Student: How can a small binder grip a site that mixes acidic loops, basic side chains and exposed hydrophobic patches? The target is a solute-binding protein family 3/N-terminal domain-containing protein from Pseudomonadaceae.

Target sequence: MTIRLLLPLTISLLLSGLASAAPVQLVTGDDYAPFTDRELPQGGMLTELVQQALLQAGHQPKLSWLPWKRGYQATLRGQFDATFPYLKTAEREADYLFSAPLYEITQRLFSRVDDALEPDKLKQLAGKRICVPLGWQPAPRVSELLAAGKLHVHQPQDLTTCARLIDMGRDDFFIADSLLGERAIHLSGVSRQRFHVSRQAVGSHTLHFLVPRKRADAQQLLDAFDGGLRRLRDSGEYQRILDAHREHALRAE

Starting 64-residue minibinder: DAEEEAQNLLDSAKKTFKDDKEAFAEYKKNKKEYEKYVKEGDEEALEKLLNKSKKTFLKYNGYP

Computed backbone of the complex, before any changes:
Amino acid sequence: MTIRLLLPLTISLLLSGLASAAPVQLVTGDDYAPFTDRELPQGGMLTELVQQALLQAGHQPKLSWLPWKRGYQATLRGQFDATFPYLKTAEREADYLFSAPLYEITQRLFSRVDDALEPDKLKQLAGKRICVPLGWQPAPRVSELLAAGKLHVHQPQDLTTCARLIDMGRDDFFIADSLLGERAIHLSGVSRQRFHVSRQAVGSHTLHFLVPRKRADAQQLLDAFDGGLRRLRDSGEYQRILDAHREHALRAE
Amino acid sequence: DAEEEAQNLLDSAKKTFKDDKEAFAEYKKNKKEYEKYVKEGDEEALEKLLNKSKKTFLKYNGYP
């Protein structure tokens, strides 16, 4: 009788000693499909990659969703351990450590096939109307042309609206990552054949996982994340996740 | 069309502001004004509301 009572108590103590470390508190934003949106499978392509990289590193991620500026500032204030995905800028690098690249954005110019435009032919762009979704930051070259009065801008809510406006002749082009642009055309209901995608890239940038510099052990968390991401790349799991989300993005209703 | 554009911003804010008390309170205020001005057919008020809704979006959101 006494030996059975000691056994349950010993098991309870062992389970208490095996309690996992605190979750890594993550925050991201919505309306960045196919990368991040709470309504997408696994929260989107980059959401799944971040969670899997942390799991590979032996961490337990816990995900929250806030407006982009709110999540950024809350993480900087220490409410979250990390945030993602963000483009690298000097201002952001002052506040955050940046991971190895999660994803490379290759921006191309999308226009009507009957008024095909290329980014390396600047005279073609003069007097045109660029569609830039509200809150998006134009490429530096585009910002210069806007400031010089050589482009006009229209700022609808999203890129799908830009695709419709271009087809209607209300706007002339948008600049986006190829996947975002193709998805926007698909969701617009306009035939892909009505669009020209520029042969020349406008530019390329990388999206990152961000750890606030003032976080205790910030570099250790970042190194763990980078190690997990590298393992995903080496195993082929990175590419599998990418391909699954790309397929879903172009099939989505 | 200010009514359609304001509706789109409010629909986005309903989802994206959901878990931020301050942002969601501002969304709810703008949504009430929208419903009022649509019912009244007040196009000038809808134009002003569209501009307010854009400011609310930029205040809390932005681009990653």
């Amino acid at each position: 009788m006494t030996i059975r009572l000691l056994l349950p108590l010993t098991i309870s103590l062992l389970l208490s000693g095996l309690a996992s470390a605190a979750p890594v508190q993550l925050v991201t934003g919505d309306d960045y499909a196919p990368f991040t949106d709470r309504e997408l499978p696994q929260g989107g392509m980059l959401t799944e990659l971040v969670q899997q990289a942390l799991l590979q590193a032996g961490h337990q991620p816990k995900l929250s969703w806030l407006p982009w500026k709110r999540g950024y500032q809350a993480t900087l204030r220490g409410q979250f351990d990390a945030t993602f995905p963000y483009l690298k800028t000097a201002e952001r690098e002052a506040d955050y450590l940046f991971s190895a690249p999660l994803y490379e954005i290759t921006q191309r110019l999308f226009s009507r096939v009957d008024d095909a435009l290329e980014p390396d032919k600047l005279k073609q762009l003069a007097g045109k109307r660029i569609c830039v979704p509200l809150g998006w930051q134009p490429a530096p070259r585009v910002s210069e042309l806007l400031a010089a009065g050589k482009l006009h801008v229209h700022q609808p809510q999203d890129l799908t609206t830009c695709a419709r406006l271009i087809d209607m002749g209300r706007d002339d082009f948008f600049i986006a990552d190829s996947l975002l642009g193709e998805r926007a055309i698909h969701l617009s209901g306009v035939s892909r054949q009505r669009f020209h995608v520029s042969r020349q890239a406008v530019g390329s940038h990388t999206l990152h996982f961000l750890v606030p510099r003032k976080r205790a052990d910030a570099q250790q968390l970042l190194d763990a994340f980078d190690g997990g991401l590298r393992r995903l790349r080496d195993s082929g799991e990175y590419q599998r996740i990418l391909d699954a989300h790309r397929e879903h993005a172009l099939r989505a209703e | 069309d200010a009514e359609e554009e304001a509706q789109n911003l409010l629909d986005s804010a309903k989802k994206t502001f959901k878990d931020d008390k301050e942002a969601f309170a501002e969304y709810k205020k703008n949504k009430k004004e929208y419903e009022k001005y649509v019912k009244e057919g007040d196009e000038e008020a809808l134009e002003k509301l569209l501009n307010k809704s854009k400011k609310t979006f930029l205040k809390y959101n932005g681009y990653p």

Tutor: It has to cover nonpolar surface while giving charged groups a partner or access to water. The structures here come from a model, and the effects on binding are computed from them rather than measured.

Student: What does the binder variant T16->V/Y63->S do? T16, in helix 1, rests against target D30 and D31. Y63, in the tail, touches target Y32 and W136, and its backbone hydrogen-bonds to target R92.

Tutor: The pair is predicted to strengthen binding and becomes the current lead. V16 meets target D31 and P67, while S63 keeps the backbone bond but gives up the aromatic packing. Valine may suit the nonpolar proline ring, though either substitution could be responsible.

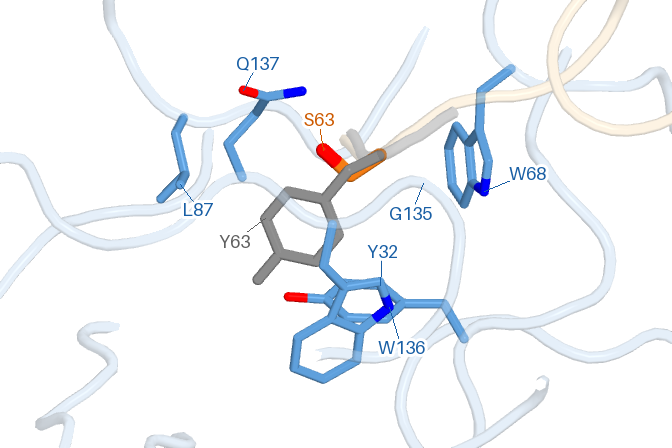
Y63->S near target Y32, W68 and W136, with the old side chain gray, the new one orange and target residues blue. In every panel, a dashed line is a polar contact in that particular model; the discussion ignores those that don't recur across predictions.

Student: And F17->W/E22->Q? F17 lies against target P67, and E22, in helix 2, forms a salt bridge with target R70.

Tutor: This is expected to be a much weaker binder than the current lead. W17 still touches the proline, and Q22 hydrogen-bonds to the arginine. The lost charge pairing or the larger ring may be costly.

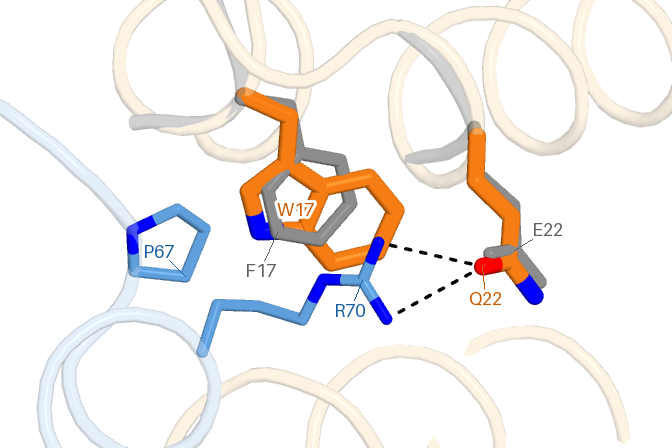
F17->W/E22->Q beside target P67 and R70.

Student: What about Y60->F/N61->I? Y60, in helix 3, contacts target P67 and R70 and makes backbone hydrogen bonds with target K69 and R70. N61, just beyond, touches target P67 and W68, hydrogen-bonding to the latter's backbone and to target D31.

Tutor: By the model, it is far less likely to bind. No reliable placement emerges, so I can only suspect the missing polar groups or isoleucine's branched shape.

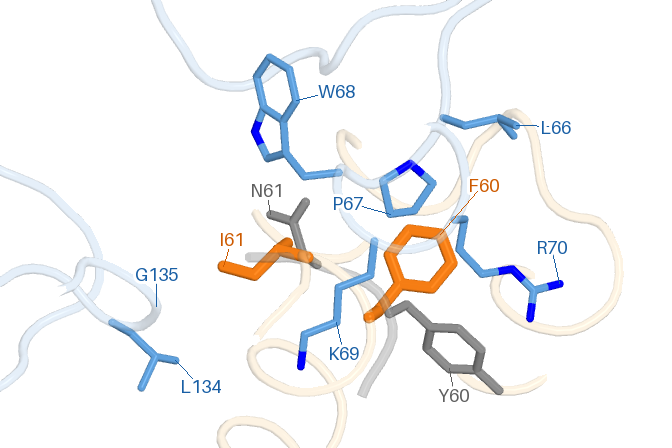
Y60->F/N61->I laid onto the earlier pose, near target P67, W68, K69 and R70.

Student: How does F57->Y/G62->S fare? F57, in helix 3, leans on target L134, while G62, in the tail, only grazes target W68 and G135.

Tutor: Predicted binding is about unchanged, so the current lead stays. Y57 keeps the leucine contact and hydrogen-bonds to target D31, and S62 meets target K69. The tail gains backbone bonds while binder Y60 loses its bond to target R70. New hydrogen bonds may merely repay the cost of displacing water.

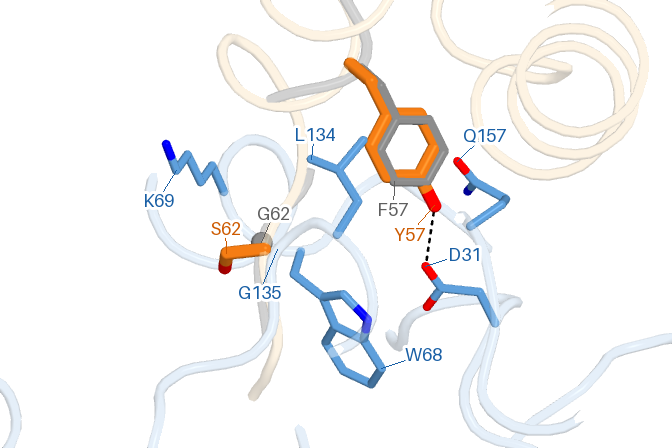
F57->Y/G62->S with target D31, K69 and L134.

Student: Consider K15->E/F57->H. K15, in helix 1, forms salt bridges with target D30 and D37 and touches target E39. F57 covers target L134.

Tutor: That is predicted to weaken binding greatly, and the model finds no convincing arrangement. Glutamate probably repels the acidic loop, and histidine may cover leucine less well.

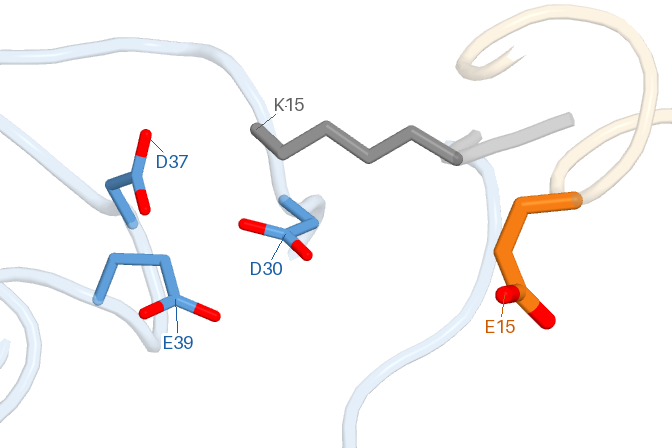
K15->E by target D30, D37 and E39.

Student: What happens with E22->K/Y60->W? Both original residues engage target R70, and Y60 also contacts target P67 and K69.

Tutor: A much weaker binder is expected. K22 hardly reaches target R70, and W60 packs against that arginine without tyrosine's proline contact or backbone bonds. Charge repulsion and extra bulk are both plausible causes.

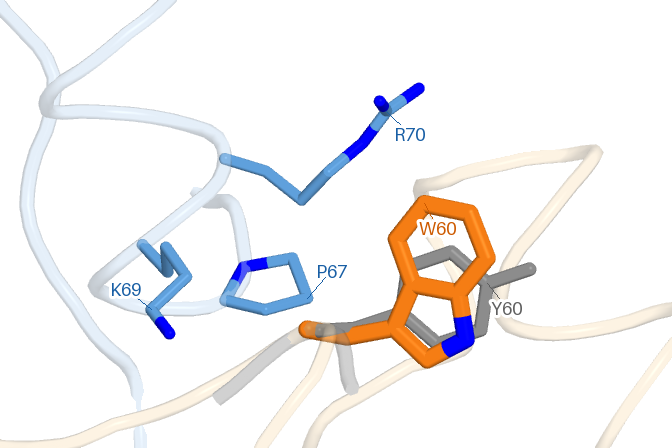
Y60->W beside target P67, K69 and R70.

Student: And N8->R/K59->L? N8, in helix 1, touches target Q157, while K59, in helix 3, just brushes target K69.

Tutor: Binding is predicted to weaken sharply. Neither new residue holds a steady target contact, the binder shifts, and its F57 leaves target L134. The contacts don't explain why such peripheral changes move it.

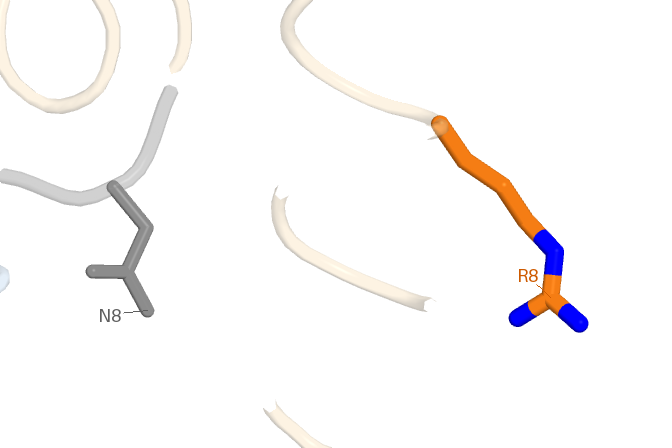
N8->R, with the old binder laid onto the new pose and no target residue close enough to draw.

Student: What of K54->A/Y60->K, both in helix 3? K54 lies against target L134, and Y60 against target P67 and R70.

Tutor: The model makes this variant far less likely to bind and cannot place it reliably. Alanine may be too short to cover the leucine, and K60 would bring positive charge toward target K69 and R70.

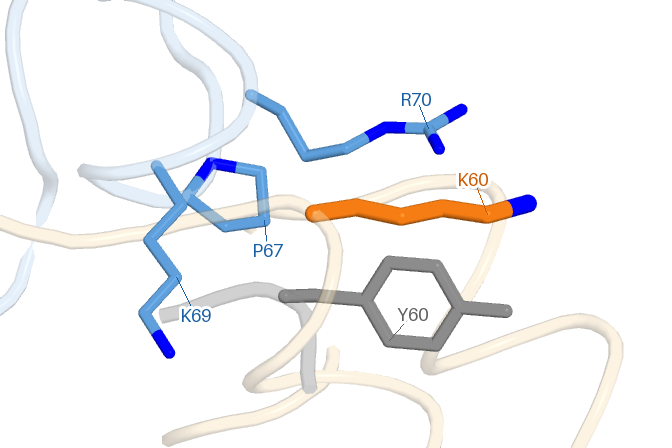
Y60->K laid onto the earlier pose, near target P67, K69 and R70.

Student: How about V16->M/F57->Y? V16 touches target D31 and P67, and F57 touches target L134.

Tutor: It is expected to be a far weaker binder, with no dependable pose. Y57 is tolerated alongside S62, so suspicion falls on methionine's length, though this pair doesn't isolate it.

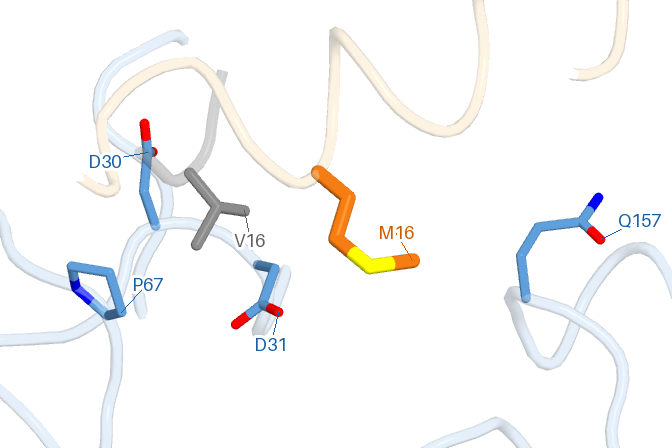
V16->M laid onto the earlier pose, near target D30, D31 and P67.

Student: Take F57->D/Y60->I. The original rings cover target L134 and target P67 and R70, respectively.

Tutor: These substitutions are predicted to weaken binding severely, leaving the complex uncertain. Losing both rings probably removes useful packing, and D57 may repel target D31.

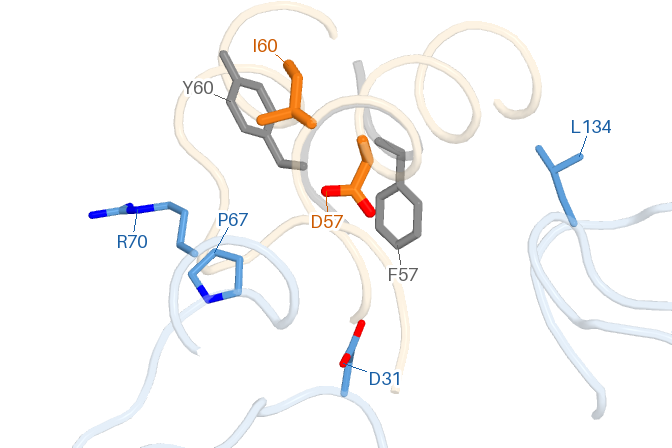
F57->D/Y60->I with target D31, P67, R70 and L134.

Student: What does F57->W/Y60->N do to those same contacts?

Tutor: Binding is much less likely, by the model, and no trustworthy pose results. Tryptophan may be too large beside target L134, or asparagine too small to span target P67 and R70.

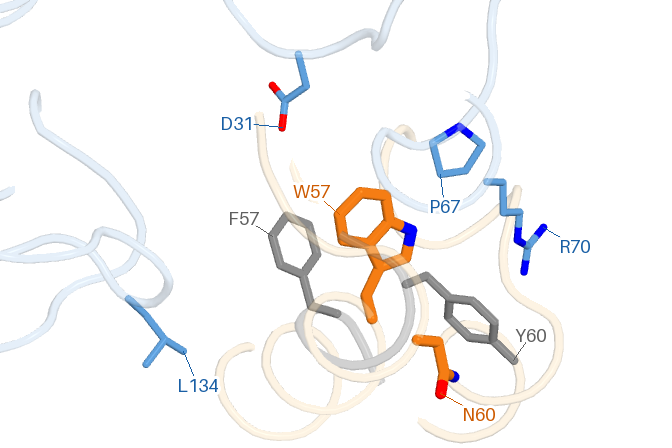
F57->W/Y60->N with target D31, P67, R70 and L134.

Student: And Y60->D/S63->I? Y60 sits against target P67 and R70, while S63 bonds to target R92 through its backbone.

Tutor: Expect a much weaker binder, which the model cannot position with confidence. Aspartate could in principle pair with arginine, but it probably cannot replace the ring's packing. Isoleucine might also disturb the tail.

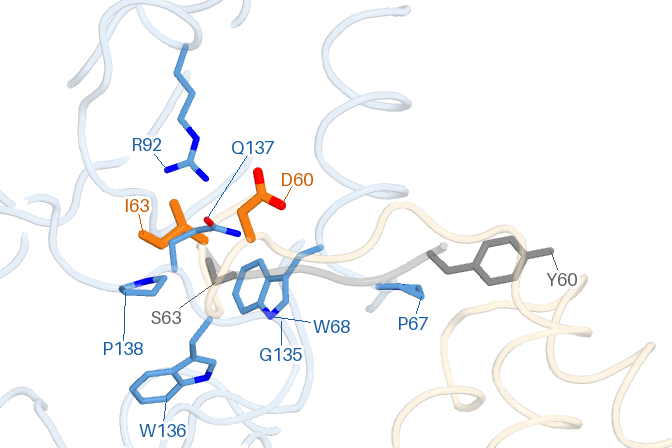
Y60->D/S63->I laid onto the earlier pose, near target P67, R92 and W136.

Student: What about K15->E/E22->L? K15 pairs with target D30 and D37, and E22 with target R70.

Tutor: Together they are predicted to weaken binding greatly. E15 scarcely reaches target D30, L22 rests on target R70 without a charge to offer, and binder Y60 slips off target P67. Lost charge complementarity is the likely reason.

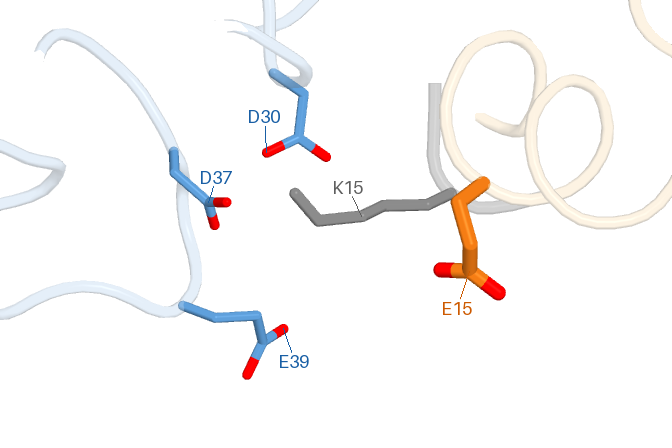
K15->E near target D30, D37 and E39.

Student: How does L9->V/K54->I do? From helices 1 and 3, both original residues touch target L134.

Tutor: By the model, it is far less likely to bind, and its placement is unresolved. Both replacements branch close to the backbone, which may shorten their reach or destabilize the helices.

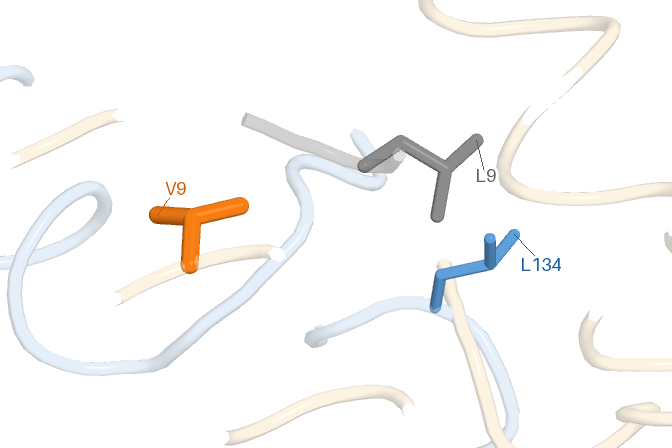
L9->V laid onto the earlier pose, beside target L134.

Student: And N8->S/A13->M, in helix 1? N8 touches target Q157, and A13 has no lasting target contact.

Tutor: This variant is expected to be a stronger binder and becomes the current lead. S8 only grazes target Q157, and M13 makes no steady target contact, so the contacts don't explain the gain. Methionine might improve packing within the binder. Binder K15 loses its salt bridge to target D30, as in several weaker variants, suggesting that this bridge is dispensable.

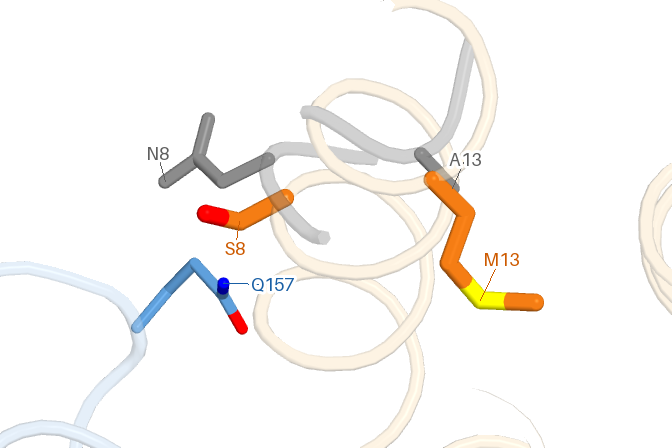
N8->S/A13->M with target Q157.

Student: What about V16->S/N61->G? V16 meets target D31 and P67. N61 contacts both, along with target W68.

Tutor: Predicted binding is roughly level with the current lead, which stays. S16 retains the target D31 contact, and G61 makes a backbone bond with target K69. Binder S63 trades target R92 for W136, and binder L9 leaves target Q157. Glycine's flexibility may allow compensation for the lost side-chain contacts.

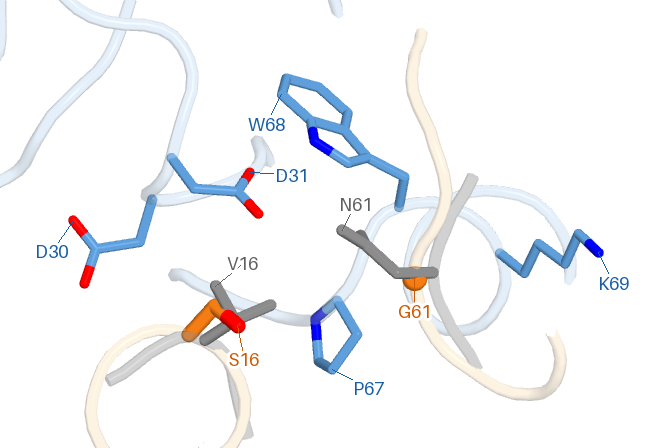
V16->S/N61->G with target D31, P67, W68 and K69.

Student: Which design comes out best overall?

Tutor: The one carrying N8->S/A13->M/T16->V/Y63->S. It is expected to be a stronger binder than the start, and its interface is modelled with confidence.

Final sequence: DAEEEAQSLLDSMKKVFKDDKEAFAEYKKNKKEYEKYVKEGDEEALEKLLNKSKKTFLKYNGSP

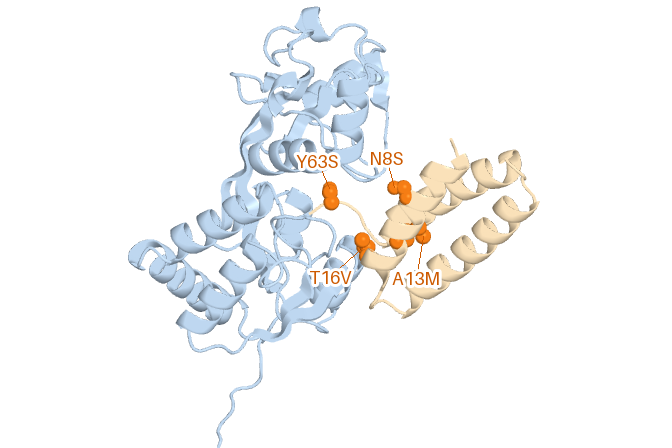
The whole final complex, with the target pale blue, the binder pale orange and side chains that differ from the start as orange spheres.

Student: So what does this target want from a binder?

Tutor: The predictions favor matched charges around nonpolar packing, although paired substitutions leave each position's role an inference. Binder K15 supplies a positive charge near target D30 and D37. Acidic binder residues D20 and E22 pair with target R70, and binder D19 with target R38.

Target L134 is covered by binder L9, K54, F57 and L58, suggesting a need for hydrocarbon reach, with phenylalanine or perhaps tyrosine at 57. Target P67 is covered by binder V16, F17 and Y60, and every variant replacing Y60 is predicted to be much weaker. Small residues appear acceptable at binder positions 8, 16 and 63, as does glycine at 61, and methionine at 13 is favored together with serine at 8.

The predictions argue against reversing the charge at binder position 15, removing it at 22, adding bulk at 16, stripping the rings from 57 and 60, or putting beta-branched residues at both 9 and 54.